Biochemist: This site on a HIT family protein mixes greasy side chains with charged ones, mostly on loops. How does a small helical binder cover the hydrocarbon without stranding the charges?

The target: MNFGGENMSVDCLFCRIIAGEIPSYNVYEDEFAFAFLDINPIARGHTLVLPKVHVTGLAELEGEALSGLAAALQRVAAGVEKALEPEGLNIFINQGEVAGQVIPHLHAHIVPREKGDGVRFETPVVKLAEEEFGKVSELISKTI

The starting minibinder: MDKEEEIEELLRRIENLEREIKEVINYMYKWFEANPGGPSEEDIRKFIRVLLELFRKLREAKEKYEEAQ

A model of the two together, with the target as the first chain:
Amino acid sequence: MNFGGENMSVDCLFCRIIAGEIPSYNVYEDEFAFAFLDINPIARGHTLVLPKVHVTGLAELEGEALSGLAAALQRVAAGVEKALEPEGLNIFINQGEVAGQVIPHLHAHIVPREKGDGVRFETPVVKLAEEEFGKVSELISKTI
Amino acid sequence: MDKEEEIEELLRRIENLEREIKEVINYMYKWFEANPGGPSEEDIRKFIRVLLELFRKLREAKEKYEEAQ
Repeated sequence: MNFGGENMSVDCLFCRIIAGEIPSYNVYEDEFAFAFLDINPIARGHTLVLPKVHVTGLAELEGEALSGLAAALQRVAAGVEKALEPEGLNIFINQGEVAGQVIPHLHAHIVPREKGDGVRFETPVVKLAEEEFGKVSELISKTI
Repeated sequence: MDKEEEIEELLRRIENLEREIKEVINYMYKWFEANPGGPSEEDIRKFIRVLLELFRKLREAKEKYEEAQ
């Protein structure tokens, strides 16, 4: 599949960072993936790992691009652990504006964690009836 | 493409360009904050080049929108 680069210029901040048009603190790059420090970090070493192809969510990524992103995420997370020796890591993807995806380019966050670091994920526990758990489980599994 | 679809596409294009300009500017400010000695001339040129490109695209999209009405 061929794209003419000049006629498919993607108006996306992360695509421009990958292309070197906007500066970044890059930490990893291979054929499929790019990783750089989040310039609005919630912790020292907060790193973003993303596919070079412009897709918004996981469902749009297939084959070598998908497996390449997974391998890159593994390598970068291990590098963060070795270099910074954090007590733990949060690794997550936000999909959709409501979930906090501000830049519509798929990216995984790696956030190094320390006891008492002030990073908090406070969410209510949603209570569901037993019947609702069964319904939701069946609905999701049948759709896959 | 009928005229209503063309106008809606142009408005969506304008909205997308305005959003990217905002995100580039936000990133630029944070980049400058992260470099307390001041941004390099090369970094400044990169940001300016991108913003000028986006403003040009936005102007062109708005002109097409005005022509389509």

Structural biologist: It lays two helices across the target's L13, I22, P23 and I39, with salt bridges to D11 and R16 alongside. No experiment stands behind these structures or binding outcomes; all are predictions. Each mutant is compared with the parent sequence, meaning the best design so far.

Biochemist: In the model, does R13E/F47Y/K57A tighten or loosen the complex?

Structural biologist: It loosens the modelled complex. Binder positions 13 and 57 both give up salt bridges to target D11. Y47 covers target I22 and P23 as phenylalanine did, but binder Y27 loses its hydrogen bond to the P23 backbone. No single swap can be blamed.

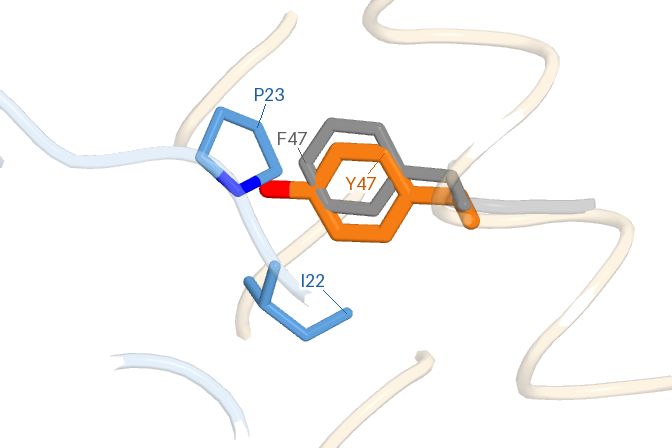
Binder swap F47Y beside target I22 and P23, with the old side chain gray, the new one orange and target residues blue. Throughout, dashed lines are the polar contacts of just the one model drawn; the text follows the consensus of the predictions, so the two can differ.

Biochemist: After Y27L/K57F, does the binder hold on more or less avidly?

Structural biologist: Far less avidly, by prediction. Y27, on the binder's first helix, lies against target L13, I17, I22 and I39 while hydrogen bonding to the P23 backbone. Leucine, shorter and lacking a hydroxyl, keeps only L13 and I39. F57 trades the salt bridge with target D11 for a glancing touch on V10.

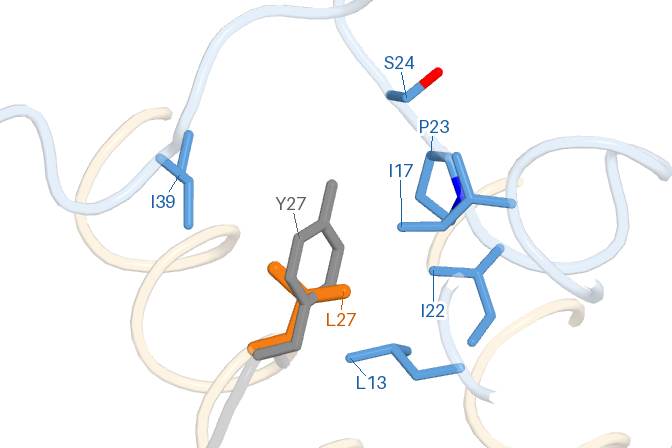
Binder swap Y27L among target L13, I17, I22, P23 and I39.

Biochemist: Does Y27R/E53D tend to improve or spoil binding?

Structural biologist: It is predicted to spoil it badly, and no reliable bound arrangement emerges. Arginine would bring a charge into the greasy patch the tyrosine occupied. On the binder's second helix, aspartate might be too short for E53's salt bridge with target R16. Both reasons are inferences.

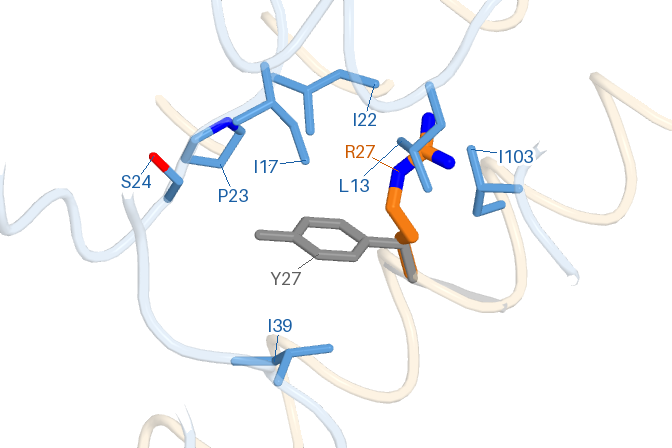
Binder swap Y27R, overlaid on the parent's pose, near target L13, I17, I22 and I39.

Biochemist: True or false: E20D/D43G/L54Y and the parent sequence bind about equally?

Structural biologist: False; the mutant is predicted to bind worse. Binder D20 loses glutamate's bonds to target R16 and the C12 backbone, yet stays near the like charge of D11. G43 abandons target P23. Y54 adds hydrogen bonds to target R16 and the D11 backbone, where leucine hardly reached, without rescuing the combination.

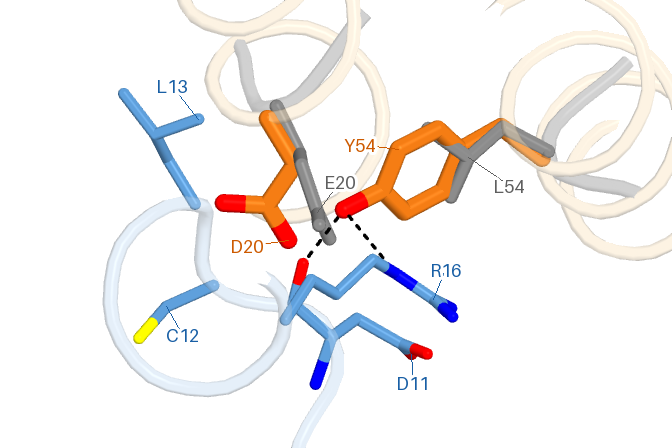
Binder swaps E20D and L54Y near target D11, C12 and R16.

Biochemist: Will N16S/N35H let the binder engage the target more strongly?

Structural biologist: Yes, in the model, so this becomes the parent sequence. In the binder's loop, H35 keeps asparagine's hydrogen bond to target Y25 and also rests against that residue, as a flat ring can. Binder E23 picks up target L13. Position 16 makes no lasting contact either way, so histidine is the likelier contributor, though it isn't isolated.

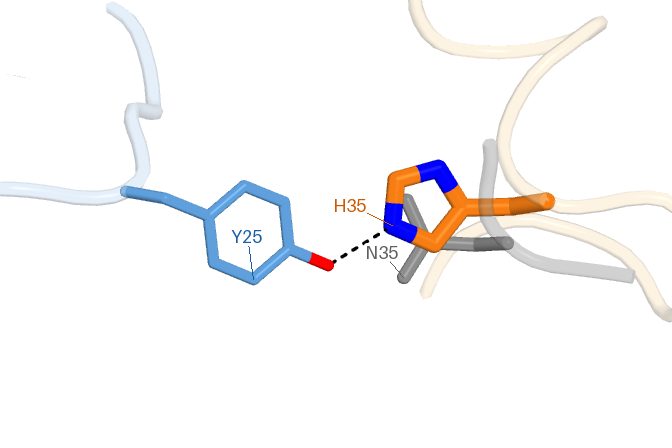
Binder swap N35H beside target Y25.

Biochemist: Does K30E/W31L/F47M make the complex tighter or looser?

Structural biologist: Much looser, as computed. The binder's broad W31 ring spans target P23, S24, Y25 and I39, whereas leucine reaches only I39. E30 loses target N40, while M47 retains I22 and P23. Binder K46 also drops its hydrogen bond to the target's G20 backbone. The shrunken coverage probably matters.

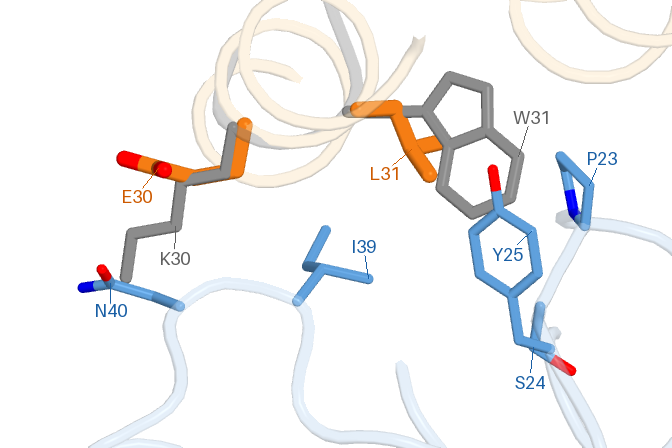
Binder swaps W31L and K30E near target P23, S24, Y25, I39 and N40.

Biochemist: With E23K/V50F/E53M, is binding more or less avid?

Structural biologist: Less avid, the model suggests. Binder K23 gains a hydrogen bond to the target's V102 backbone, and F50 spreads onto D11 and L13. But M53 cannot pair with target R16, and binder E20 loses its bridge there too. Leaving that arginine without either partner may outweigh the added packing.

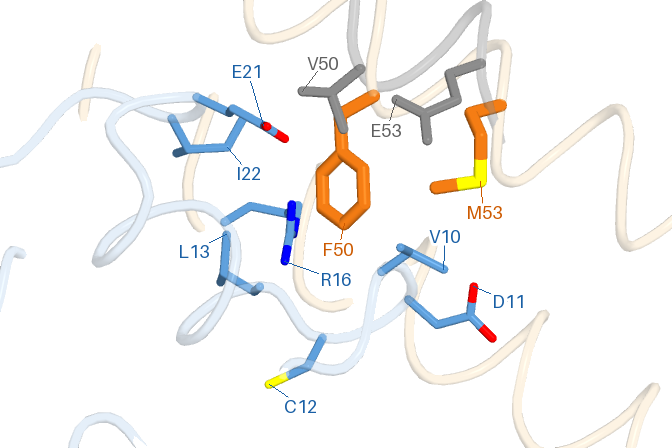
Binder swaps V50F and E53M near target D11, L13, R16, E21 and I22.

Biochemist: Does E20G/A34I/K57Y help or harm binding?

Structural biologist: It is expected to help, and becomes the parent sequence. Glycine at binder position 20 surrenders the bonds to target C12 and R16, but removes a negative charge beside D11, which now hydrogen bonds to binder S16. I34 offers target I39 a larger side chain, Y57 settles on V10, and binder L54 meets D11. Both salt bridges to D11 vanish, so they appear dispensable here. Relieved repulsion and added packing could each contribute.

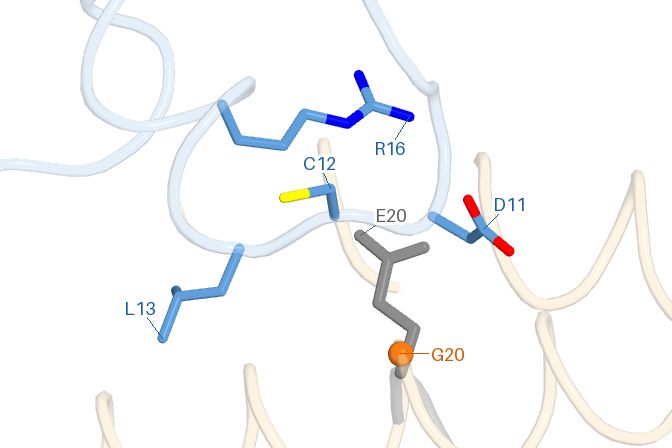
Binder swap E20G near target D11, C12, L13 and R16.

Biochemist: I claim S16T/K30F/K46D binds about as well as this parent. True or false?

Structural biologist: False; predicted binding is far worse, with no trustworthy placement. In the parent, binder S16 bonds to target D11, K30 lies along I39 and N40, and K46 bonds to the G20 backbone beside E21. Aspartate at 46 would lose that hydrogen bond donor and might repel E21, but all three swaps remain suspects.

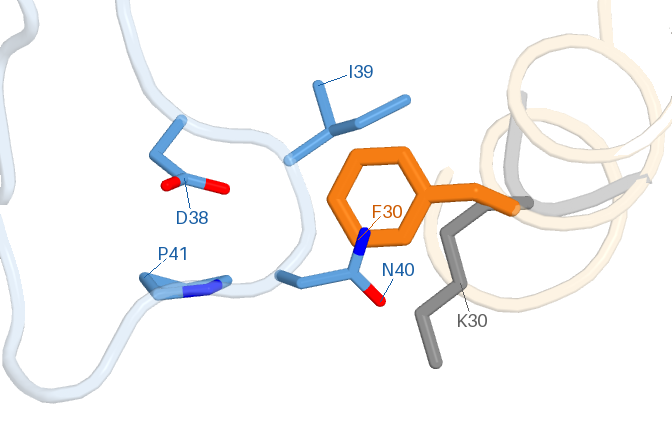
Binder swap K30F, overlaid on the parent's pose, near target I39 and N40.

Biochemist: Will F47L/E53A/L54V give stronger engagement?

Structural biologist: No, much weaker in the prediction. Three side chains on the binder's second helix shrink together. L47 leaves target I22 and P23 and merely grazes E21, A53 forfeits the R16 salt bridge, and V54 withdraws from D11. That helix seems to lose hydrophobic and electrostatic grip at once.

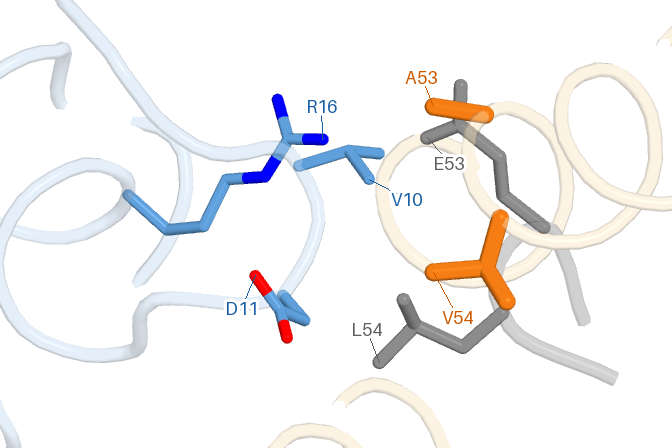
Binder swaps L54V and E53A near target V10, D11 and R16.

Biochemist: Does K22R/I44L tighten the complex or loosen it?

Structural biologist: Neither; the modelled complex is about as tight, and the parent stays. Both swaps conserve the side chain's character, and neither binder position touches the target consistently, before or after.

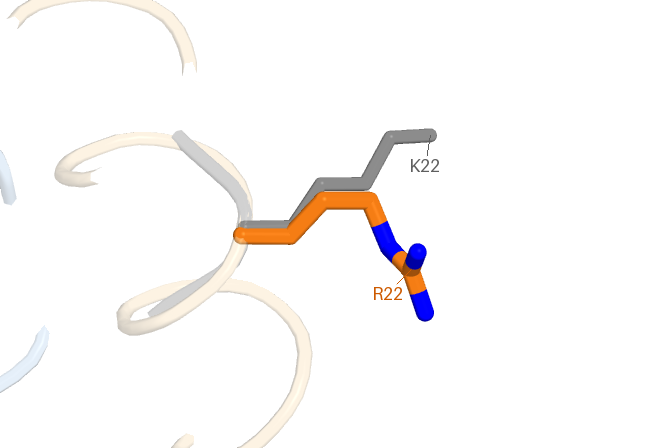
Binder swap K22R, with no target residue near enough to be drawn.

Biochemist: After E23I/Y27M, does the binder bind more or less avidly?

Structural biologist: Much less avidly, according to the model. Binder I23 adds target L13 to its contact with I103. M27 still reaches target L13, I22 and I39, but misses I17 and the P23 backbone bond, while binder V24 and I34 slip off I22 and I39. A flexible chain apparently substitutes poorly for a rigid ring with a hydroxyl.

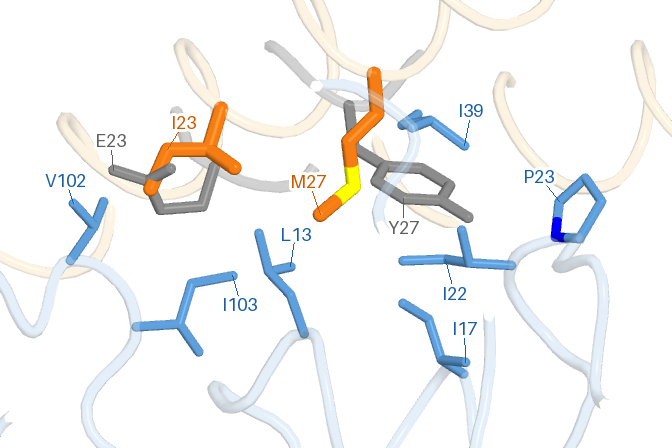
Binder swaps Y27M and E23I near target L13, I17, I22, P23, I39 and I103.

Biochemist: Would Y27M/K30V/L54Q improve binding or spoil it?

Structural biologist: Spoil it severely, by prediction, leaving no dependable pose to inspect. The binder again lacks its tyrosine. Valine also offers less reach than K30 had toward target I39 and N40, and glutamine replaces the leucine that rested on D11. Their separate costs are unknown.

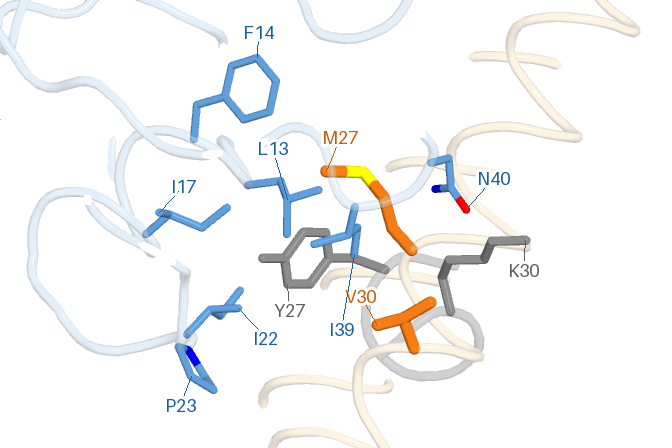
Binder swaps Y27M and K30V near target L13, I17, I22, I39 and N40.

Biochemist: Y27L/K46Y and the parent sequence bind about equally: true or false?

Structural biologist: False; computed binding is far worse, and the binder's position is uncertain. The swaps remove the side chains that hydrogen bonded to the target backbone at P23 and G20. Every mutant lacking binder Y27 has fared very poorly, which implicates that residue, although each carries another swap.

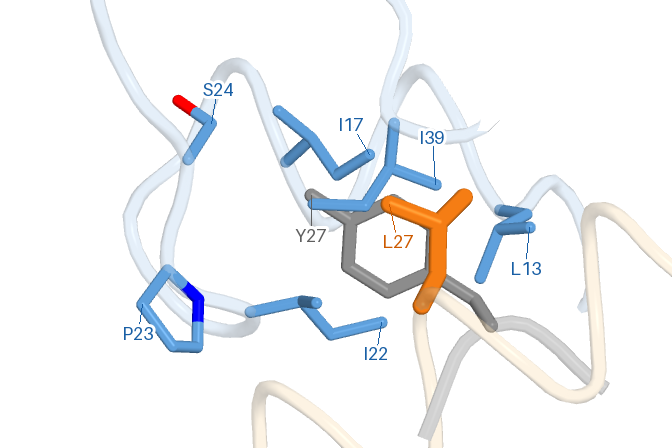
Binder swap Y27L near target L13, I17, I22, P23 and I39.

Biochemist: Will S16Y/K30Y/F47E let the binder engage more strongly?

Structural biologist: No, far less strongly in the model, which finds no convincing complex. Glutamate would put a charge where binder F47 covered target I22 and P23, plausibly a costly exchange. The tyrosines also add bulk where binder S16 met target D11 and K30 met I39 and N40.

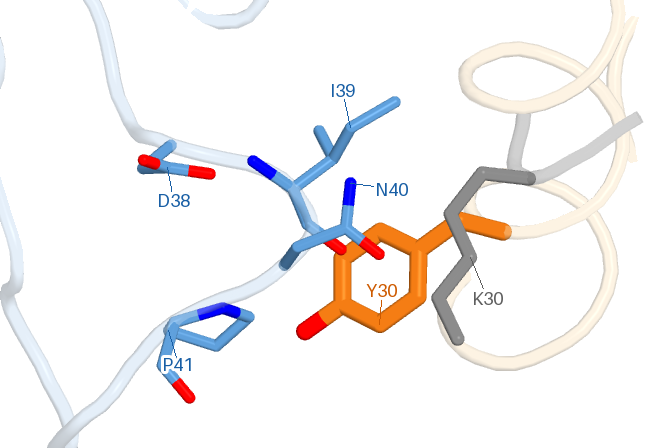
Binder swap K30Y, overlaid on the parent's pose, near target I39 and N40.

Biochemist: Is the complex tightened or loosened by L17Y/E23M/L54W?

Structural biologist: Loosened, as modelled. Binder Y17 now packs against target D11 and bonds to it through its backbone, M23 extends from I103 to P104, and W54 adds C12 and R16. The only contact lost is binder Y57 with target V10. These mostly added contacts don't explain the decline.

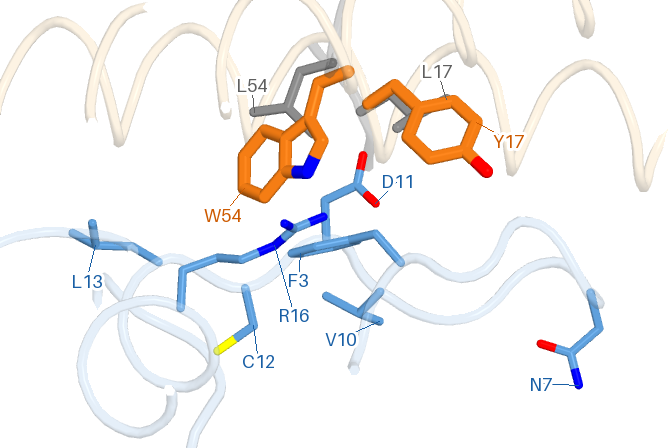
Binder swaps L54W and L17Y near target V10, D11, C12 and R16.

Biochemist: After E23D/Y57F, is binding more or less avid?

Structural biologist: Apparently neither; predicted binding is about the same, so the parent stays. Binder D23 keeps target I103 and adds L13, while F57 rests on V10 as tyrosine did. The hydroxyl at 57 seems unnecessary.

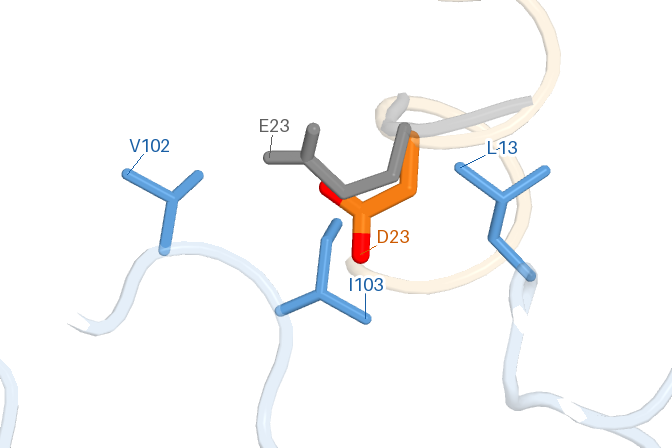
Binder swap E23D near target L13, V102 and I103.

Biochemist: Which design comes out best overall?

Structural biologist: The one carrying N16S/E20G/A34I/N35H/K57Y, which has a confidently modelled interface and is predicted to bind better than the starting design.

Its sequence: MDKEEEIEELLRRIESLERGIKEVINYMYKWFEIHPGGPSEEDIRKFIRVLLELFRYLREAKEKYEEAQ

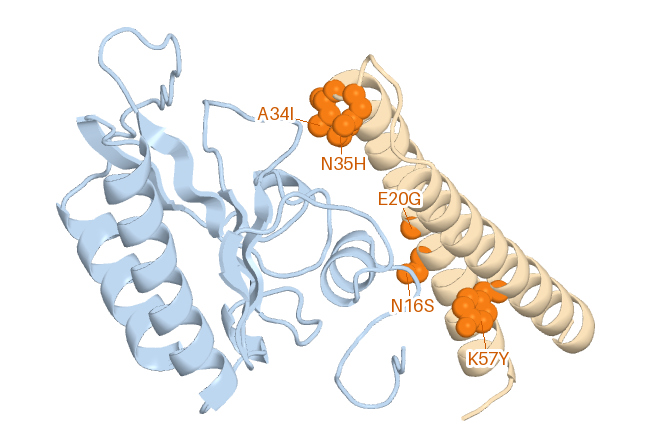
The whole final complex, with the target pale blue, the binder pale orange and side chains that differ from the start as orange spheres.

Biochemist: So what does this target want from a binder?

Structural biologist: The predictions favor an aromatic core: binder Y27 among target L13, I17, I22 and I39, hydrogen bonded to the P23 backbone; W31 across P23 to Y25; and F47 over I22 and P23. Around it, they favor long lysines at binder positions 30 and 46, and E53 paired with target R16. At the edges, they favor histidine at 35 against target Y25, isoleucine at 34 against I39, a ring at 57 against V10, and small, neutral residues at 16 and 20 near D11.

These preferences are inferred from grouped swaps. On that evidence, avoid shrinking or charging the three core aromatics, leaving target R16 unpaired, or putting a bulky ring at binder position 54 just to add contacts.